The binder, an antibody Fv, covered a mostly helical surface of a CFEM domain-containing protein from Sordariomycetes, where a hydrophobic patch lay beside a polar, charged edge. All structures and binding outcomes came from computational prediction, and none was measured.

Target sequence: MQFKTVLVALVAAVASAQDISKIPICAISCFLNNTSGTGCSSVFDFKCLCGNAPYFGRVQACATTACSAADQAKTLAWAKGTCSSVGVPLPE

Starting design: VH: QVQLVQSGAEVKKPGASVKVSCKAFGYTFKYLYIHWVRQAPGQGLEWVGWIAIRNGETRYAQKFQGRVTMTRDTSISTAYMELSRLRSDDTAVYYCARAYALQIRILHSWGQGTMVTVSS VL: DIQMTQSPSSVSASVGDRVTIACQASQYISYKLNWYQQRPGKAPQLLIYAADSLYSGVPSRFSGSGSGTDFTLTINSLQPEDFATYYCQQSESDPVTFGGGTKLEIK

Predicted structure:
């Protein structure tokens, strides 16, 4: 298989990961309900939230229960892409 | 998963008002948007409007401006739609449907519907 | 307002068939297009969101595609429970608008 095919798929996945409409629905409540203790003023403030590793730990734990394995992977990819795009990338 | 349960069927005369309730069961009522969508017998889906549960903000389809009021009572996780000055072409099943904040127009769960019949 | 046009308005098909339903928006909506199934006497249920994302619990024989203004719902290997009415809906802006529906009937 061509290396170009893999590269195109990765670019498409990154573009999709930054759009709020593409967040798996099973994970949305996880993002909304875990902002306690973050010091962030809004559930929409990803620049603030991306700087809070405990927040994303809680979101991931919530998604483990609420989502299929495939949707967990999509949720993580979206979170990584979004935090990268606001300049506060998630640690590996 | 989480259910929306609506109040029972209503029969009304032209000129009256109807108030339909929609009780939500779930952890995230605060961050819900409740949409109301109606369907006349044998017809398609028609959006009436939405209410944001967090702050009570509403949006109504132009056709219903001045006749519809959407409210909520967060203490009992219930949204309401009131339609006034009813006429026979308001006869329809009225559905509530929910969306989450962040994706306010993706209607991922629907109530069972409330039949409202307007007849003289 | 964004108008949604569905075609065909009805289709007859047999169990095991592949069916395609089209939906066209009057304006660019990127991928913000959702599909719903409504069985007779029941409330609509979400099938596909964001053009191609399968909602939880929806069988993989359902798929969505398209972006911009032209969208397609495909049902592979129809099952008896798939005979219903299907609606597209744009999620770009208020007012929320639906297509006119496509009634899928057993033949």
């Amino acid at each position: 298989m061509q290396f170009k095919t893999v590269l195109v798929a990765l670019v498409a996945a990154v573009a999709s990961a930054q759009d709020i409409s593409k967040i798996p629905i099973c994970a949305i409540s996880c993002f909304l309900n875990n902002t306690s203790g973050t010091g962030c003023s809004s559930v929409f403030d990803f620049k603030c939230l991306c700087g809070n590793a405990p927040y994303f730990g809680r979101v991931q734990a919530c998604a483990t229960t609420a989502c299929s394995a495939a949707d967990q992977a999509k949720t993580l990819a979206w979170a990584k892409g979004t935090c990268s795009s606001v300049g506060v990338p998630l640690p590996e | 998963q989480v259910q929306l349960v609506q109040s029972g069927a209503e029969v009304k005369k032209p000129g009256a008002s109807v108030k339909v309730s929609c009780k939500a069961f779930g952890y995230t009522f605060k961050y819900l948007y409740i949409h109301w969508v109606r369907q006349a017998p044998g017809q398609g889906l028609e959006w009436v409007g939405w209410i944001a549960i967090r702050n009570g903000e509403t949006r109504y389809a132009q056709k219903f401006q001045g006749r519809v009021t959407m409210t909520r009572d967060t203490s009992i996780s219930t949204a309401y739609m009131e339609l006034s000055r009813l006429r026979s072409d308001d006869t329809a099943v009225y559905y509530c449907a929910r969306a989450y904040a962040l994706q306010i127009r993706i209607l991922h769960s629907w109530g069972q519907g409330t039949m409202v019949t307007v007849s003289s | 307002d964004i108008q949604m046009t569905q075609s065909p308005s009805s289709v007859s098909a047999s169990v095991g068939d592949r069916v395609t339903i089209a939906c066209q928006a009057s304006q660019y909506i990127s991928y913000k297009l959702n599909w719903y199934q409504q069985r007779p006497g029941k409330a609509p249920q979400l099938l596909i969101y964001a053009a191609d994302s399968l909602y939880s619990g929806v069988p993989s024989r359902f798929s969505g595609s398209g972006s911009g203004t032209d969208f397609t719902l495909t049902i592979n290997s129809l099952q008896p429970e798939d005979f219903a009415t299907y609606y597209c809906q744009q999620s770009e802006s208020d007012p929320v608008t639906f297509g006119g529906g496509t009634k899928l009937e057993i033949k």

Residues were numbered sequentially along each chain, not by an antibody scheme. Initially, the heavy-chain CDR-H3 loop lay across target Ile20, Ile25, Ile28, Leu32 and Phe44, while the light chain met target Ser21, Lys22 and Ile25. Each step applied one or more swaps to the best design so far, the incumbent.

The first step was light-chain Tyr49Ile, at a framework tyrosine that rested against target Ile25 and hydrogen-bonded to its backbone. The swap badly hurt predicted binding. No reliable complex emerged, plausibly because isoleucine lacks both the ring's reach and the hydroxyl.

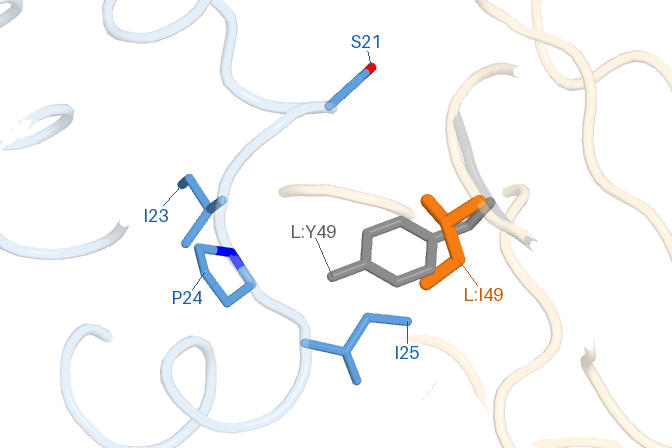
Light-chain Tyr49Ile is overlaid on the earlier pose, with the old side chain gray, the new one orange, and target Ser21, Ile23, Pro24 and Ile25 blue. These views use one predicted model apiece and draw its polar contacts as dashes; the text follows the consensus of the predictions, so the two can differ.

Step 2 combined heavy-chain Tyr31Glu/Tyr100Trp with light-chain Tyr49Trp. Heavy-chain Tyr31 had touched target Leu32 and Val43, heavy-chain Tyr100 had covered target Ile25, Ile28, Ser29 and Leu32, and light-chain Tyr49 had held target Ile25. In the computational screen, the set was predicted to weaken binding greatly. The variant could not be placed with confidence, and either the charge or the larger rings could have been responsible.

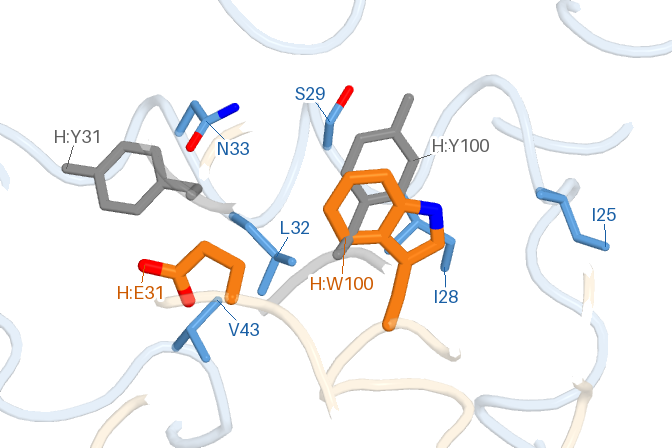
Heavy-chain Tyr31Glu/Tyr100Trp is shown with target Ile25, Ile28, Leu32 and Val43.

Step 3, light-chain Tyr31Asn, replaced a CDR-L1 ring that leaned on target Lys22. As a result, predicted affinity increased, and the variant became the incumbent. The asparagine hydrogen-bonded to target Asp19 and Ser21, suggesting that a small polar group suited this edge. Target Lys22 also gained a hydrogen bond from light-chain Ser53 and lost one to the light-chain Ala50 backbone.

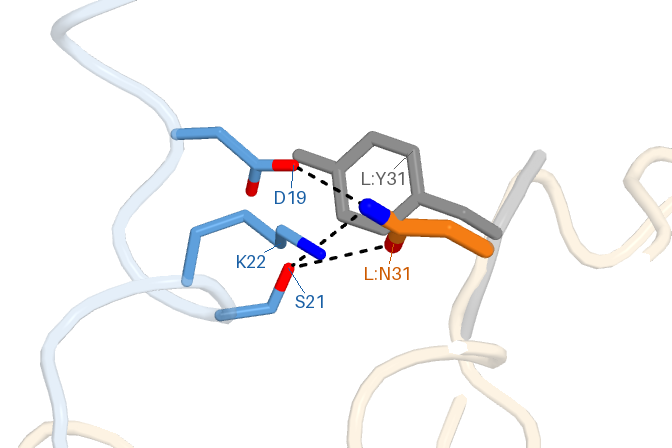
Light-chain Tyr31Asn is shown with target Asp19, Ser21 and Lys22.

In step 4, heavy-chain Tyr31Phe removed the hydroxyl from the CDR-H1 ring lying on target Leu32 and Val43. In terms of predicted binding, the variant was on par with the incumbent and was not kept. Phenylalanine touched the same residues, so the hydroxyl appeared dispensable.

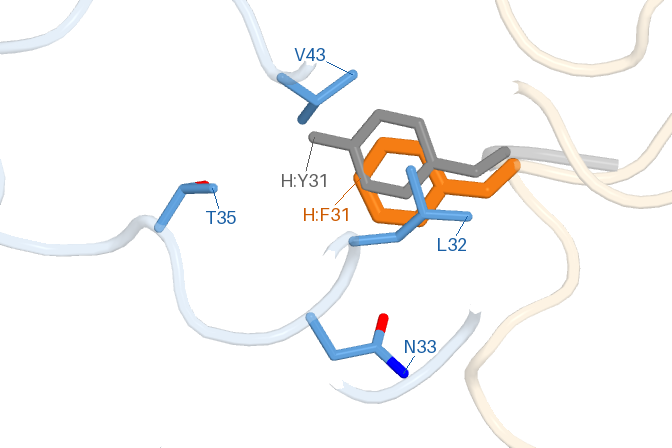
Heavy-chain Tyr31Phe is shown with target Leu32, Asn33, Thr35 and Val43.

Step 5 made heavy-chain Thr28Asp/Ala101Leu/His108Phe. The threonine had grazed target Ser29 and Asn33, the alanine had touched Leu32, and the histidine Ile25. The model suggested that affinity stayed about where it was, and the incumbent stood. On the target, the aspartate met Asn33, the leucine reached Phe44 as well as Leu32, and the phenylalanine retained Ile25. The added contacts brought no evident net benefit.

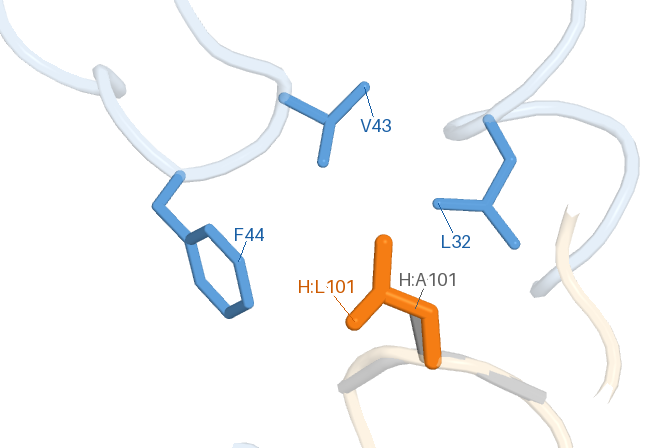
Heavy-chain Ala101Leu is shown with target Leu32, Val43 and Phe44.

Step 6 joined heavy-chain Ile106Val to light-chain Tyr49Arg/Ser53Asn. The isoleucine had only brushed target Ser21 and Ile25, whereas the tyrosine and serine had hydrogen-bonded to target Ile25 and Lys22, respectively. These swaps seemed to leave modelled affinity far lower. No dependable pose was found. Loss of the tyrosine was again a plausible cause, though this step did not isolate it.

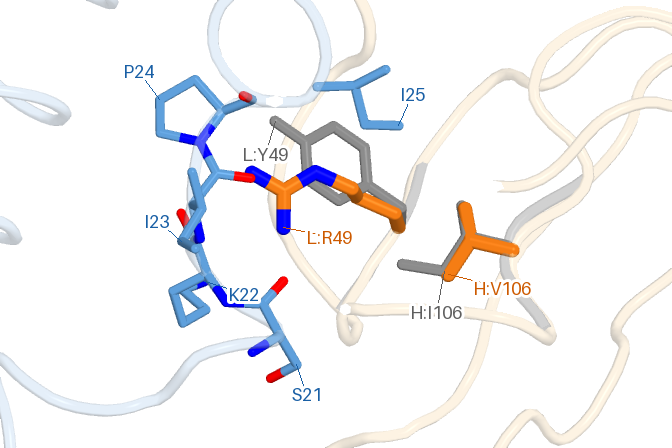
Light-chain Tyr49Arg and heavy-chain Ile106Val are overlaid on the earlier pose beside target Ser21 through Ile25.

Step 7 paired heavy-chain Tyr100Trp with light-chain Asn31Leu/Ser53Val. The tyrosine had spanned target Ile25, Ile28, Ser29 and Leu32, and the light-chain pair had hydrogen-bonded to target Asp19, Ser21 and Lys22. The combination severely hurt predicted binding and left the arrangement of the complex uncertain. Leucine and valine side chains cannot form those bonds, and tryptophan may have been too bulky, but the effects were inseparable.

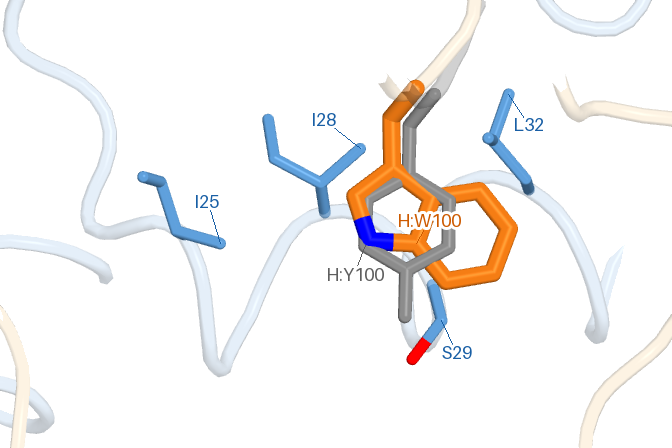
Heavy-chain Tyr100Trp is shown with target Ile25, Ile28, Ser29 and Leu32.

Step 8, heavy-chain Gln103Ile, replaced a CDR-H3 residue that touched target Ile28 and hydrogen-bonded to the backbone of Ile20, Ser21 and Ile23. In the screen, it was predicted to weaken binding. Isoleucine lay against target Ile25 and Ile28, but this nonpolar contact apparently did not repay the lost bonds.

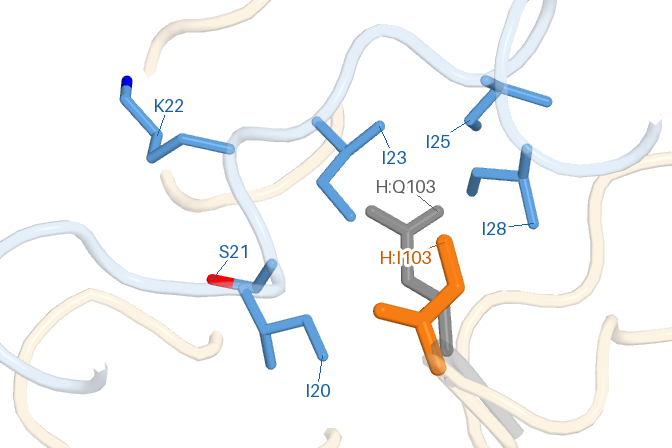
Heavy-chain Gln103Ile is shown with target Ile20, Ser21, Ile23, Ile25 and Ile28.

Step 9 introduced heavy-chain Glu57Lys/Ala101Leu/Leu102Lys. The CDR-H2 glutamate had made no consistent contact, the alanine had touched target Leu32, and the leucine had sat among target Ile20, Leu32 and Phe44. With these swaps, computed affinity decreased sharply. No trustworthy complex was obtained. A charge at heavy-chain 102, facing hydrophobic residues, was a likely but unisolated cause.

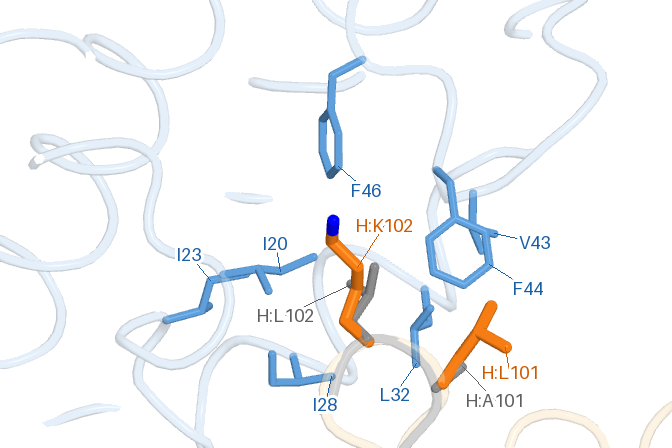
Heavy-chain Ala101Leu/Leu102Lys is overlaid on the earlier pose beside target Ile20, Leu32 and Phe44.

Step 10 combined heavy-chain Tyr27Asn/Tyr31Asp with light-chain Asn31Arg. In that order, the old residues had skimmed target Asn33, covered Leu32 and Val43, and hydrogen-bonded to Asp19 and Ser21. In terms of predicted binding, the variant was far inferior to the incumbent. The new asparagine still skimmed target Asn33, but the aspartate kept only Leu32, and the arginine lost the hydrogen bonds and sat near target Lys22. Heavy-chain Ala101 also left target Leu32, while heavy-chain Leu102 gained target Ile28 and Val43. Repulsion between positive charges and the lost contacts may both have contributed.

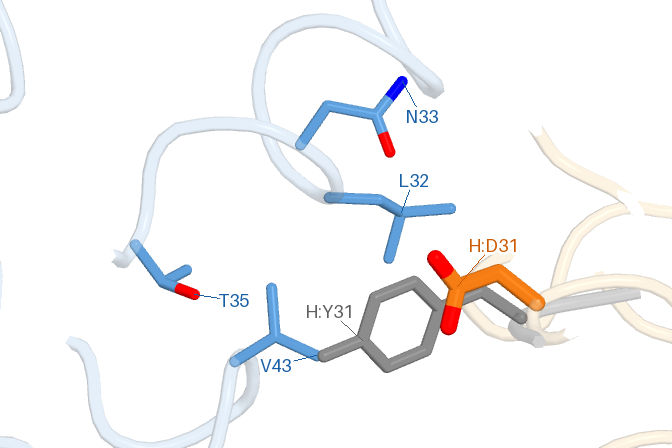
Heavy-chain Tyr31Asp is shown with target Leu32, Asn33, Thr35 and Val43.

In step 11, light-chain Ala50Thr enlarged a CDR-L2 residue that touched target Ser21. The model suggested essentially unchanged affinity, and the swap was dropped. Threonine contacted target Ser21 and Lys22 and hydrogen-bonded to the Ser21 backbone, but light-chain Asn31 lost its bond to that serine, perhaps an even trade.

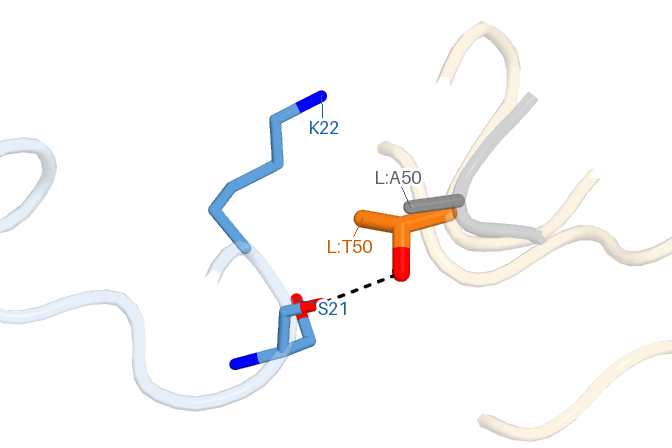
Light-chain Ala50Thr is shown with target Ser21 and Lys22.

Step 12, light-chain Ser56Ile, altered a CDR-L2 residue in glancing contact with target Cys26 and Asp71. It seemed to leave computed affinity lower. Isoleucine only brushed target Cys26 and Ala66, while heavy-chain Leu102 gained target Ile28 and heavy-chain Ala101 lost target Leu32. These small shifts did not clearly explain the decline.

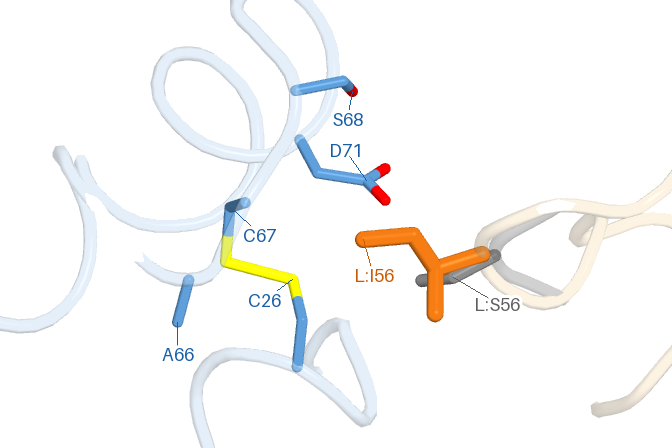
Light-chain Ser56Ile is shown with target Cys26, Ala66 and Asp71.

Step 13 was heavy-chain Ala101Trp, at the small CDR-H3 residue resting on target Leu32. The swap hurt predicted binding heavily. The binder had no reliable placement, possibly because the indole exceeded the room available at a site that had accommodated leucine in step 5.

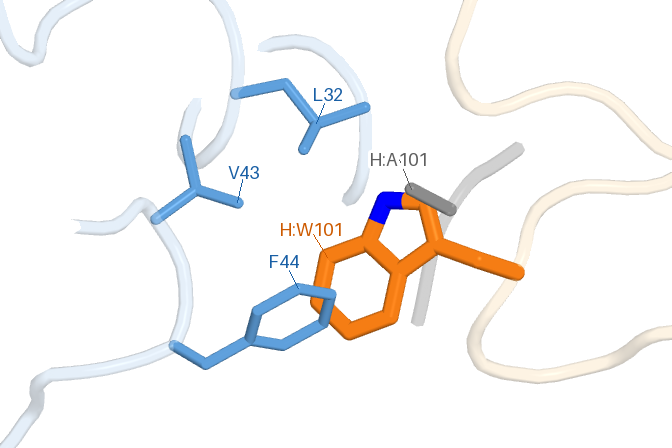
Heavy-chain Ala101Trp is shown with target Leu32, Val43 and Phe44.

Step 14, heavy-chain Leu102Tyr, changed the residue lying among target Ile20, Leu32 and Phe44. In the screen, it was predicted to strengthen binding, and it was carried forward. Tyrosine kept those partners, added target Ile23, Phe31, Val43 and Phe46, and hydrogen-bonded to the Val43 backbone. Its ring probably filled the hydrophobic patch more completely, with the hydroxyl as an anchor. Light-chain Lys32 also replaced light-chain Ala50 against target Ser21.

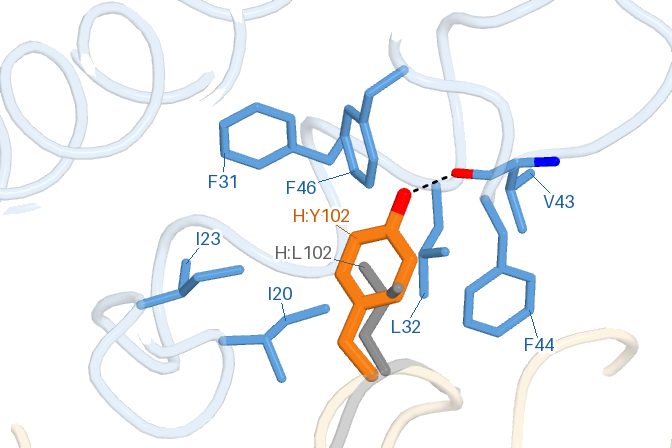
Heavy-chain Leu102Tyr is shown with target Ile20, Ile23, Phe31, Leu32, Val43, Phe44 and Phe46.

In step 15, heavy-chain His108Leu replaced a CDR-H3 ring that abutted target Ile25. As a result, predicted affinity decreased steeply. Leucine still touched that isoleucine, but heavy-chain Tyr100 no longer did, and light-chain Asn31 lost its bonds to target Asp19 and Ser21. A flat ring here may have supported the surrounding interface.

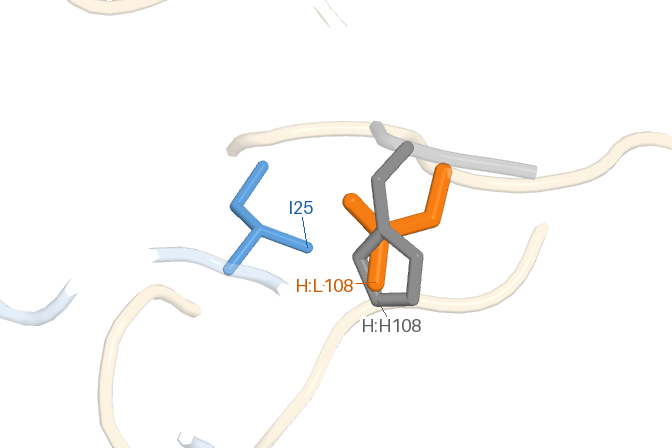
Heavy-chain His108Leu is shown with target Ile25.

Step 16 joined heavy-chain Ala101Leu/His108Phe to light-chain Ser53Asp. The alanine had touched target Leu32, the histidine had touched Ile25, and the serine had hydrogen-bonded to Lys22. In terms of predicted binding, the variant was superior and became the incumbent. The leucine added target Phe44, the phenylalanine retained target Ile25, and the aspartate formed salt bridges with target Lys22 and Lys74. Heavy-chain Tyr102 also gained target Ile28. Both heavy-chain swaps had featured in the neutral step 5, which pointed toward the salt bridges, but the differing backgrounds prevented crediting any one swap.

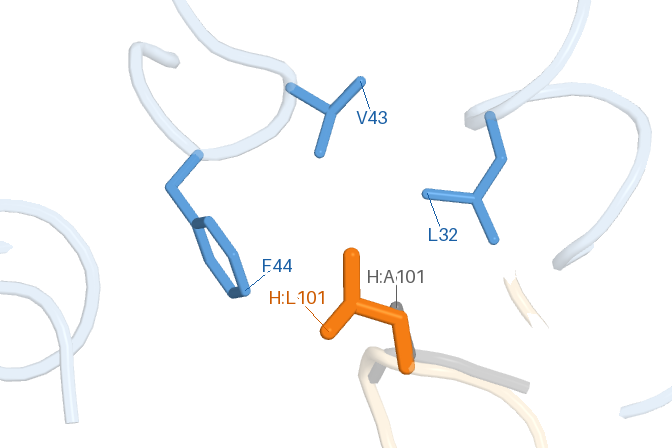
Heavy-chain Ala101Leu is shown with target Leu32, Val43 and Phe44.

Step 17, heavy-chain Phe108Trp, enlarged the ring beside target Ile25. The model suggested that affinity remained about where it was, so phenylalanine stayed. Tryptophan made the same contact, consistent with a site that accepted various rings without rewarding extra size.

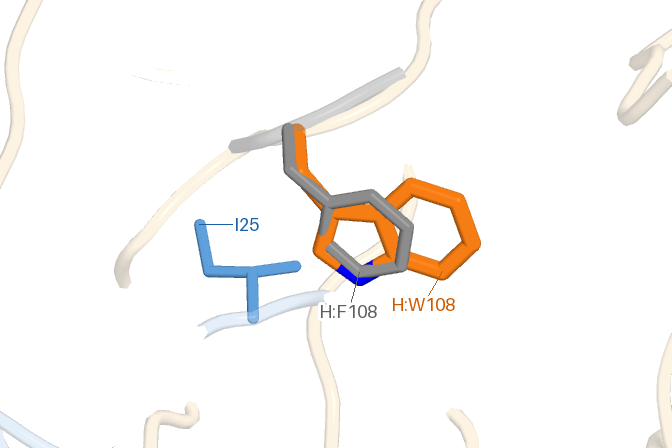
Heavy-chain Phe108Trp is shown with target Ile25.

The best design overall came from step 16 and carried heavy-chain Ala101Leu/Leu102Tyr/His108Phe and light-chain Tyr31Asn/Ser53Asp. It was predicted to bind far better than the starting design, and its interface was modelled with confidence.

Final design: VH: QVQLVQSGAEVKKPGASVKVSCKAFGYTFKYLYIHWVRQAPGQGLEWVGWIAIRNGETRYAQKFQGRVTMTRDTSISTAYMELSRLRSDDTAVYYCARAYLYQIRILFSWGQGTMVTVSS VL: DIQMTQSPSSVSASVGDRVTIACQASQYISNKLNWYQQRPGKAPQLLIYAADDLYSGVPSRFSGSGSGTDFTLTINSLQPEDFATYYCQQSESDPVTFGGGTKLEIK

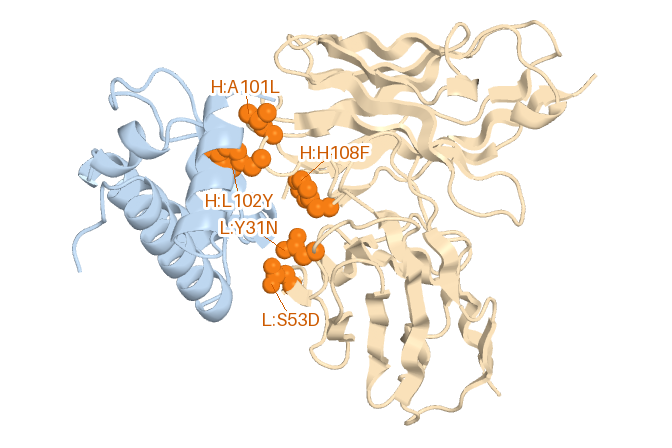
The whole final complex is shown with the target pale blue, the binder pale orange, and side chains that differ from the start as orange spheres.

Over the hydrophobic patch, the predictions favored aromatic and nonpolar side chains, most clearly a tyrosine at heavy-chain 102 that also reached the target Val43 backbone. Around target Leu32, heavy-chain 31 accepted tyrosine or phenylalanine, and heavy-chain 101 alanine or leucine. Target Ile25 was best surrounded by rings: one at heavy-chain 108, the hydrogen-bonding light-chain Tyr49, and probably heavy-chain Tyr100 and light-chain Tyr55, although the former was never changed alone and the latter never changed.

Along the polar edge, the predictions favored matched partners: glutamine at heavy-chain 103 for the target backbone, asparagine at light-chain 31 for target Asp19 and Ser21, and aspartates at light-chain 52 and 53 for target Lys22, the second also reaching Lys74. They disfavored replacing light-chain Tyr49, placing tryptophan at heavy-chain 101, and using branched aliphatic residues at heavy-chain 103 or 108 or light-chain 56. On the weaker evidence of combined swaps, they also argued against charges on the hydrophobic patch and positive charge beside target Lys22.